# Nanobody design review: TLDc domain-containing protein

The target was a TLDc domain-containing protein.

Target sequence: MTIIKSAKKFIFGGCTSVSWSLDCGPKKDTQVFLFTLTNPHNIPPTKYPINPAKTLNAVYHFYAHGPNFGDNADIYVTTNSNKTDQFPRSFTKFPISYMDTTGQGDKTFTGERDFTTCDIEVFKLAN

Starting nanobody: QVQLQESGGGLVQAGGSLRLSCAASGRTRFILRMAWFRQTPGKEREFVAAINTFTDFTLYADSVKGRLTISRGNAKNTVSLQMNVLKPDDTAVYYCAAETMETPGEFLYWGQGTQVTVSS

Computed backbone of the complex, before any changes:
């Protein structure tokens, strides 16, 4: 499970059954979902399931940082922060591989397409 | 893995306009940002403008705001730098650079550069 906190304090993430690896590229997952815990739309905590037709590109693994969700990308996050750089490096193009059940599109997670993270935590699920 | 090729440089009179282009080839699917830098002799390269290739988010150096515009080109994997109201101080070698999703925070790929000369 990946939990992301944006600089504006919104909390969201993804839960995948695929263990993170150094094997770069897309990974299939039929049970992965994205989620919001807090969001700018006053919507209760929500799960956004993988589109059954798009499971082959559910998760991407990169050498330099942890997993990202969807095909370039429903959520792309980085822990890299450049104090002199005002260019956000995290972004969302949701929905691509995941289903938008609330209708907020790429505003779903932070209210913005491009965002900065202040905390990213990755948890291994038991079993 | 990524190759960058600039074009559109040349000689122009002060107050004129010029359009630079940068074409990316190779492993372009993972390009996160494309950017323009410029360098005058004896100085370090300076940032000019950047664009996120997925979202079109742009950032400009304060020295070029309102005169220079970065945008997606019409051709696939191309970005442009529209340069208006050019000044002699804009004379430099202009470099295209790319940052990939694999190594965020660093521009690892650079073009050969194109000369822009603004005469008074």
């Amino acid at each position: 499970m990946t939990i992301i906190k944006s600089a504006k304090k919104f909390i969201f993430g993804g839960c995948t059954s695929v263990s993170w690896s150094l094997d770069c590229g897309p990974k299939k997952d039929t049970q992965v979902f994205l989620f919001t815990l807090t969001n700018p739309h006053n919507i209760p905590p929500t799960k956004y399931p993988i589109n059954p037709a798009k499971t082959l590109n559910a998760v991407y693994h990169f050498y330099a940082h942890g997993p990202n969700f969807g095909d370039n990308a429903d959520i792309y996050v980085t822990t890299n922060s450049n104090k002199t750089d005002q260019f956000p490096r995290s972004f969302t193009k949701f929905p691509i591989s995941y289903m938008d059940t609330t209708g907020q599109g790429d505003k779903t997670f932070t209210g913005e397409r491009d965002f900065t993270t202040c905390d990213i935590e990755v948890f291994k699920l038991a079993n | 893995q990524v190759q960058l090729q600039e074009s559109g440089g040349g000689l122009v009179q002060a107050g004129g306009s010029l359009r630079l282009s940068c074409a990316a080839s190779g492993r372009t699917r993972f390009i996160l940002r494309m950017a323009w830098f410029r360098q005058t002799p004896g100085k370090e390269r300076e940032f000019v403008a950047a664009i996120n290739t997925f979202t079109d988010f742009t950032l400009y150096a304060d020295s070029v705001k309102g005169r220079l515009t970065i945008s997606r080109g019409n051709a696939k994997n191309t970005v442009s730098l529209q340069m208006n109201v050019l000044k002699p101080d804009d004379t430099a070698v202009y470099y295209c650079a790319a940052e990939t999703m694999e190594t965020p925070g660093e521009f690892l790929y650079w073009g050969q550069g194109t000369q822009v000369t603004v005469s008074s």

All structures and shifts in binding described here were computed, and none was checked by experiment.

## Trial 1: N52G/G105T

N52G in CDR2 and G105T in CDR3 ranked far worse than the starting design, which remained the running best. Binder N52 had rested against target F87, while binder G105 only grazed target N80 and R89. The variant could not be placed reliably on the target. Removing the asparagine side chain may have cost packing, or threonine may have crowded a spot suited to glycine.

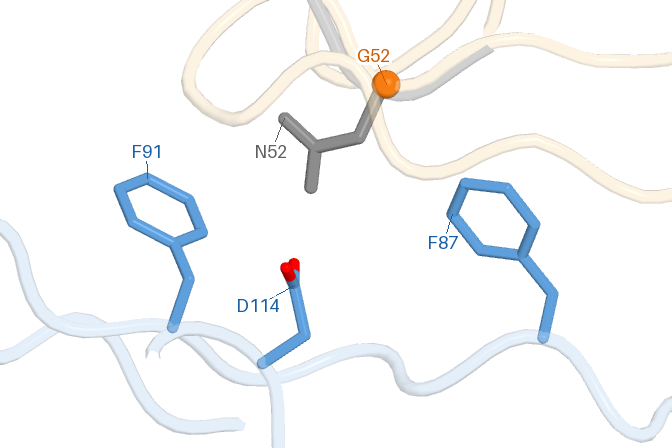
N52G near target F87, F91 and D114, with the old side chain gray, the new one orange and target residues blue. The close-ups each come from a single predicted structure, whose polar contacts are dashed; the discussion ignores those that don't recur across predictions.

## Trial 2: F30I/M101F

With F30I in CDR1 and M101F in CDR3, predicted affinity was far lower, and both were dropped. Binder F30 had lain against target Y60 and F62. Binder M101 had fitted among target F62, Y76 and F91, its backbone hydrogen-bonded to H65 and Y76. No dependable complex emerged, but a rigid ring may fit those aromatics less readily than flexible methionine.

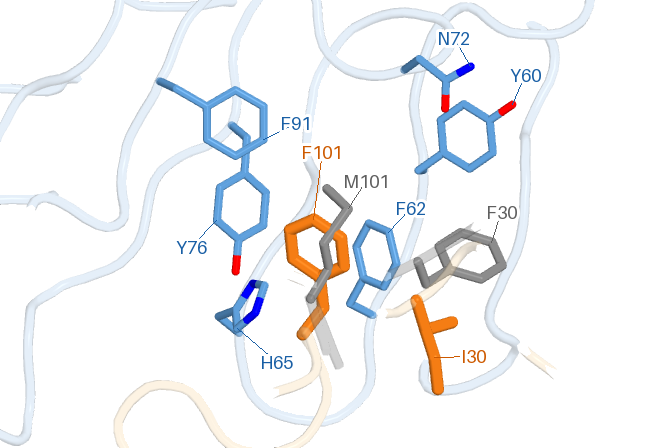
F30I/M101F with target Y60, F62, Y76 and F91.

## Trial 3: T55N/F57L

The CDR2 pair T55N/F57L ranked far worse than the running best. Binder T55 had touched target F91 and R113 and hydrogen-bonded to D114, while binder F57 covered target F87, P88 and D114. The variant's placement was uncertain. Losing both the threonine methyl group and the flat ring plausibly loosened this patch.

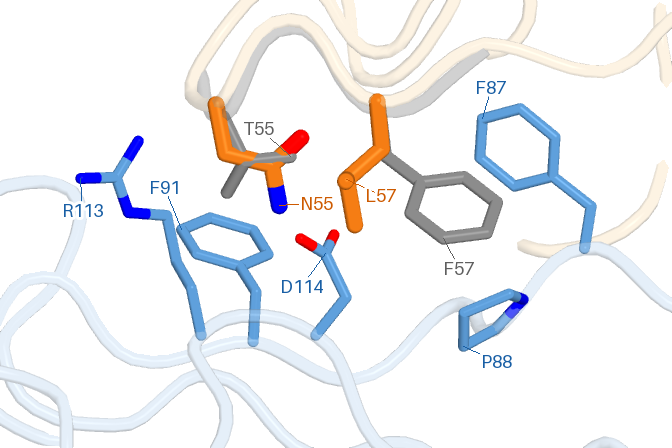
T55N/F57L laid onto the earlier pose, with target F87, P88, F91, R113 and D114.

## Trial 4: E99K/E102R

Two charge reversals in CDR3, E99K/E102R, gave much lower predicted affinity. Binder E99 had formed a salt bridge with target R89, and binder E102 had leaned on target F62. A lysine facing R89 would be expected to turn attraction into repulsion, although there was no trustworthy pose to show it, and E102R may also have contributed.

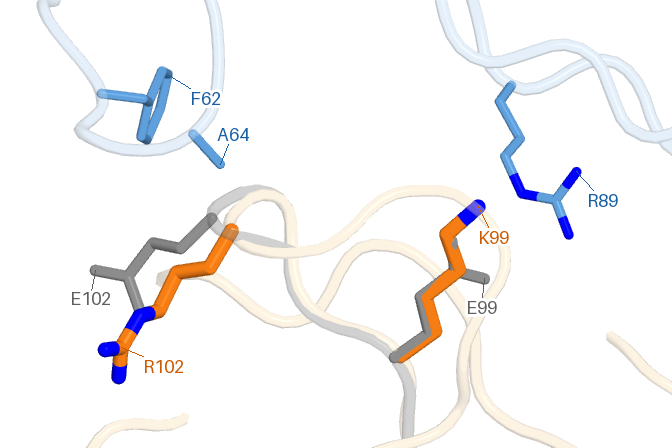
E99K/E102R laid onto the earlier pose, with target F62, A64 and R89.

## Trial 5: R29W/M101F

Combining R29W in CDR1 with M101F ranked far worse. Tryptophan could not replace the salt bridge from binder R29 to target D71, and no clear binding mode was found. M101F had now fared badly with two different partners, which cast suspicion on it without isolating it.

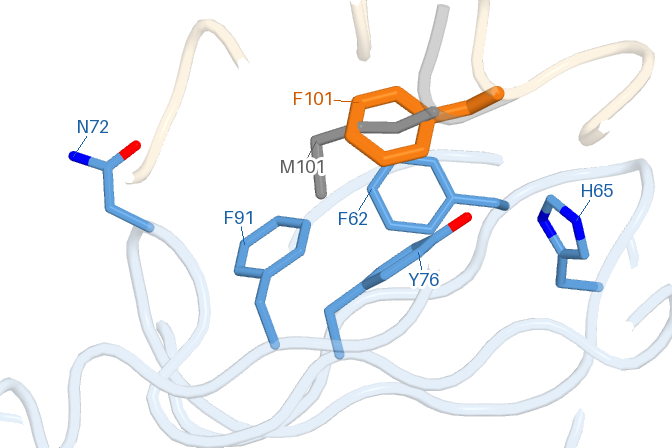
M101F among target F62, H65, Y76 and F91.

## Trial 6: F30T/G105A

Predicted affinity was lower for F30T/G105A, so the starting design stayed in place. Binder T30 made no lasting contact where phenylalanine had met target Y60 and F62, probably because it was too short. Binder A105, like glycine, only brushed target N80 and R89. Elsewhere, binder R33 lost its salt bridge to target D85, and binder M101 lost its hydrogen bond to target Y76 and its packing with F91. Binder L59 gained contact with target Q86.

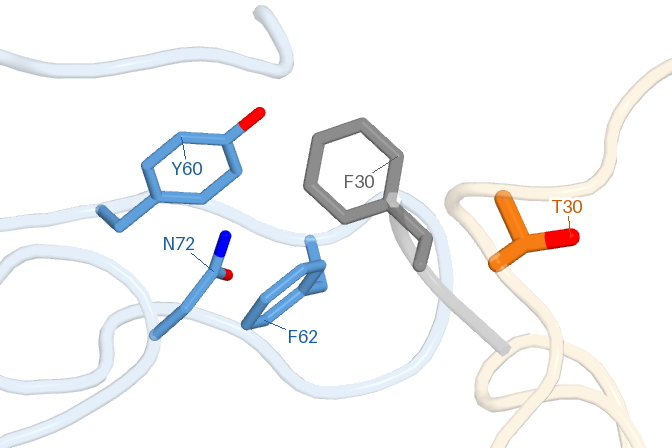
F30T beside target Y60, F62 and N72.

## Trial 7: A50V/M101Y

A50V in CDR2, together with M101Y, ranked far worse and yielded no reliable complex. Binder A50 had sat against target F87, where a branched valine may have lacked room. Tyrosine at binder position 101 echoed the phenylalanine trials, consistent with limited space for a ring among target F62, Y76 and F91.

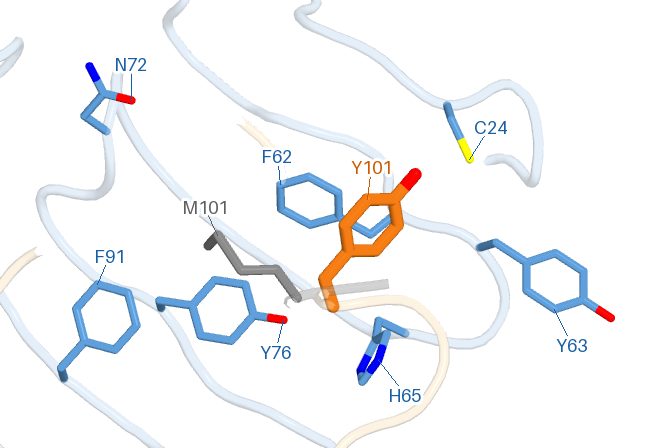
M101Y with target F62, H65, Y76 and F91.

## Trial 8: R33K/I51L

R33K in CDR1 and I51L in CDR2 brought far lower predicted affinity. Binder R33 had paired with target D85 and touched F87, though it lay near the like charge of target R89. Binder I51 had hardly reached target F87. With the variant's position unresolved, the contacts did not explain why such conservative changes cost so much.

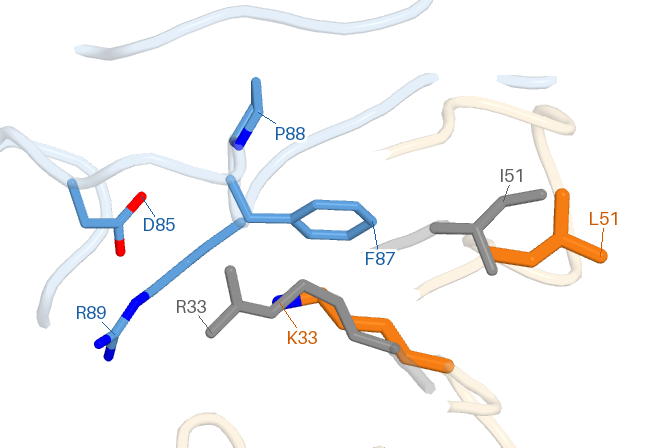
R33K/I51L near target D85, F87, P88 and R89.

## Trial 9: T55K/E102F

The T55K/E102F variant ranked far worse and had no credible pose. Target D114 might have seemed a natural partner for lysine, but target R113 lay next to it, and a long cation probably could not reproduce threonine's compact hydrogen bond. Whether binder F102 suited target F62 remained unknown.

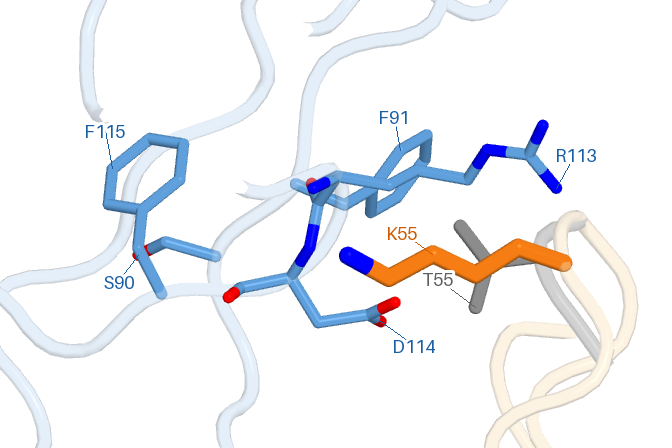
T55K laid onto the earlier pose, with target F91, R113 and D114.

## Trial 10: N52D/T55N

For N52D/T55N, both in CDR2, predicted affinity was far lower. The original residues had met target F87, F91, R113 and D114, and their replacements could not be located with confidence. Aspartate at binder position 52 may have been repelled by target D114, though T55N had also been part of the poor result in trial 3.

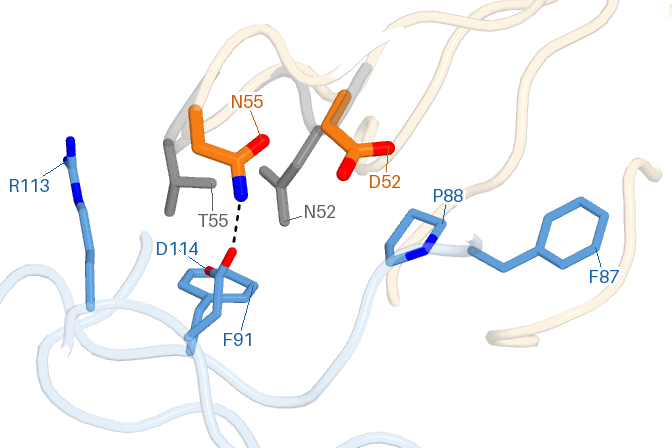
N52D/T55N beside target F87, F91, R113 and D114.

## Trial 11: R29F/F30Y

The CDR1 pair R29F/F30Y ranked worse than the running best, still the starting design. Binder F29 touched target N72 in place of the salt bridge to D71, and binder Y30 kept target F62 but not Y60. Binder M101 also parted from target F91, and binder E102 from target F62. The new packing apparently did not repay these losses.

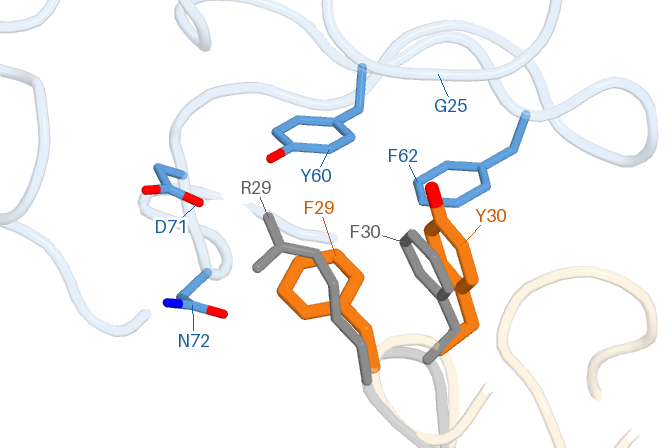
R29F/F30Y with target Y60, F62, D71 and N72.

## Trial 12: L32Y/R33I

The CDR1 pair L32Y/R33I ranked better and became the running best. Binder Y32 kept leucine's contacts with target Y76 and F91 and also reached R89. Binder I33 gave up the salt bridge to target D85 but lay against both F87 and R89, and binder E99 gained packing with R89 too.

Removing a positive charge may have let the binder close around target R89, which the lysine of trial 8 would not have allowed. The larger tyrosine could equally have helped, since neither change was tested alone.

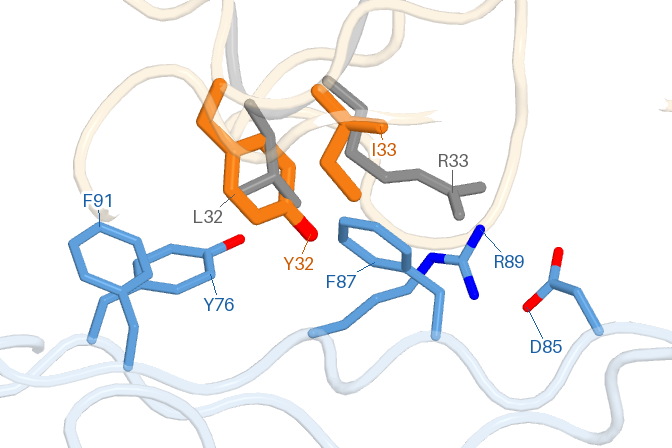
L32Y/R33I among target Y76, D85, F87, R89 and F91.

## Trial 13: M101L/P104T

M101L/P104T in CDR3 left predicted affinity essentially unchanged and was not carried forward. Binder L101 met target F62, H65 and Y76, without the earlier F91 contact or backbone hydrogen bonds. Binder T104 touched target A64 instead of H65 and T78.

The pose shifted as well. Binder Y32 moved from target Y76 to T78, and binder F54 picked up target A73 and Y76, while binder T55 lost a backbone hydrogen bond to target R113 and binder E102 left target F62. Gains and losses seemed to balance.

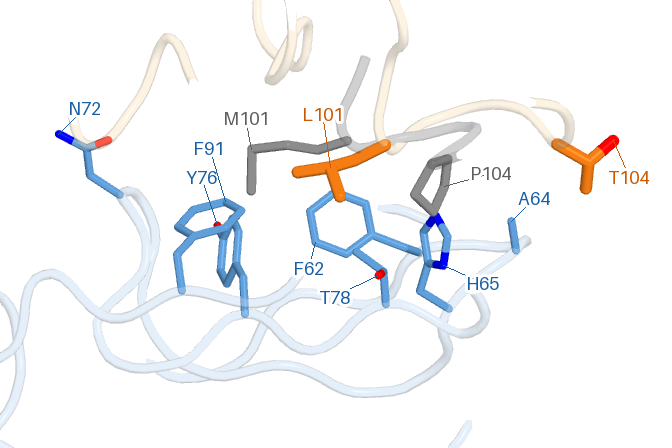
M101L/P104T with target F62, A64, H65, Y76 and T78.

## Trial 14: F30Y/F107Y

Predicted affinity was higher with F30Y/F107Y, and both joined L32Y/R33I in the running best. In CDR3, binder F107 had only skimmed target R89, whereas tyrosine rested on target N82 and hydrogen-bonded to D85 and R89. Binder framework residue F47 also gained contact with target D85. Binder Y30 again kept target F62 and lost Y60. The contacts made the hydroxyl at 107 the likelier source of the gain, but no variant isolated it.

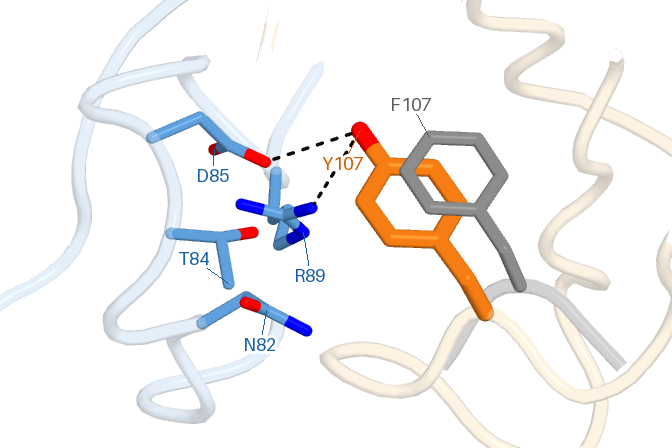
F107Y near target N82, T84, D85 and R89.

## Trial 15: T55K/F57Y

T55K/F57Y ranked far worse and was discarded. Binder K55 scarcely reached target R113 and D114, losing threonine's hydrogen bonds to both and its packing with F91. Binder Y57 held target P88 and D114 but let go of F87. Other contacts rearranged, with binder Y30 moving from target F62 to Y60 and binder F37 leaving target T84. Together with trial 9, this suggested that lysine fitted position 55 poorly.

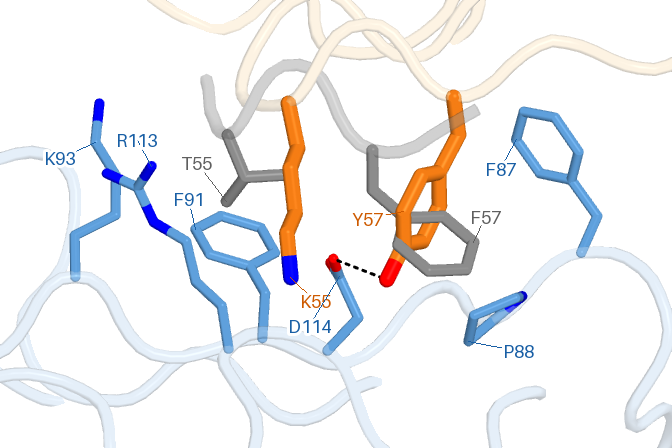
T55K/F57Y beside target F87, P88, F91, R113 and D114.

## Trial 16: Y30F/F57R

The reversion Y30F, paired with F57R, gave much lower predicted affinity and was not kept. Binder F30 touched target Y60, F62 and N72, while binder R57 retained the ring's packing partners and added salt bridges to target E112 and D114. These local gains did not explain the result. Losses elsewhere may have mattered more: binder Y32 no longer hydrogen-bonded to the backbone of target R89, and binder F37 and F47 lost target T84 and D85, respectively.

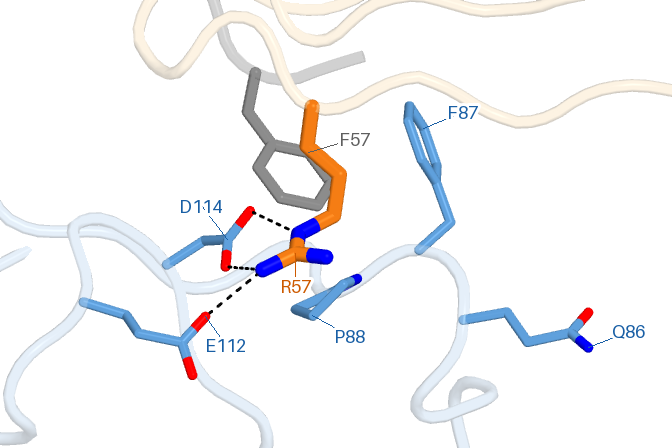
F57R with target F87, P88, E112 and D114.

## Final design: F30Y/L32Y/R33I/F107Y

The best design overall came from trial 14. It ranked far better than the start, and its interface was predicted with confidence.

Final sequence: QVQLQESGGGLVQAGGSLRLSCAASGRTRYIYIMAWFRQTPGKEREFVAAINTFTDFTLYADSVKGRLTISRGNAKNTVSLQMNVLKPDDTAVYYCAAETMETPGEYLYWGQGTQVTVSS

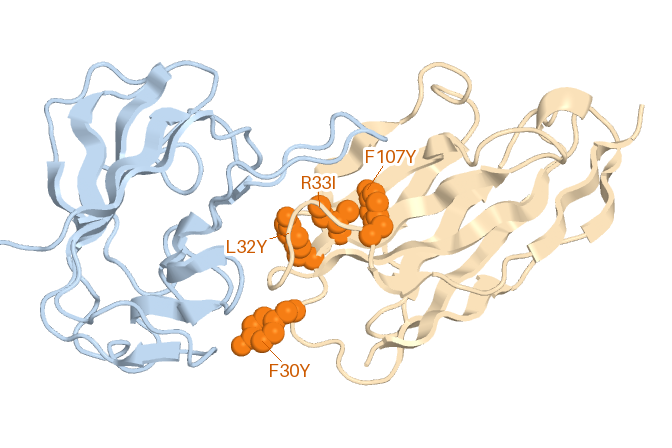
The final complex, with the target pale blue, the binder pale orange and side chains differing from the start as orange spheres.

## What the predictions favored

Because every trial paired two changes, preferences at single positions remained inferences. Both gains added contacts around target R89. There the predictions favored a binder with tyrosine at 32, an uncharged hydrophobic residue at 33, a retained glutamate at 99, and a tyrosine at 107 bridging target D85 and R89.

In CDR2, they favored keeping small A50, neutral N52 and aromatic F57 around target F87, with compact T55 hydrogen-bonding to target D114. Binder F54 and L59 also lined the interface but were never varied. Target F62, Y76 and F91 appeared best served by a ring at binder position 30 and methionine at 101, with leucine tolerated alongside P104T.

The changes to avoid, on these predictions, were rings at 101 or in place of R29, positive charges at 99 and 102, nonaromatic residues at 30, and the replacements tried at 52, 55 and 57, even one that offered new salt bridges.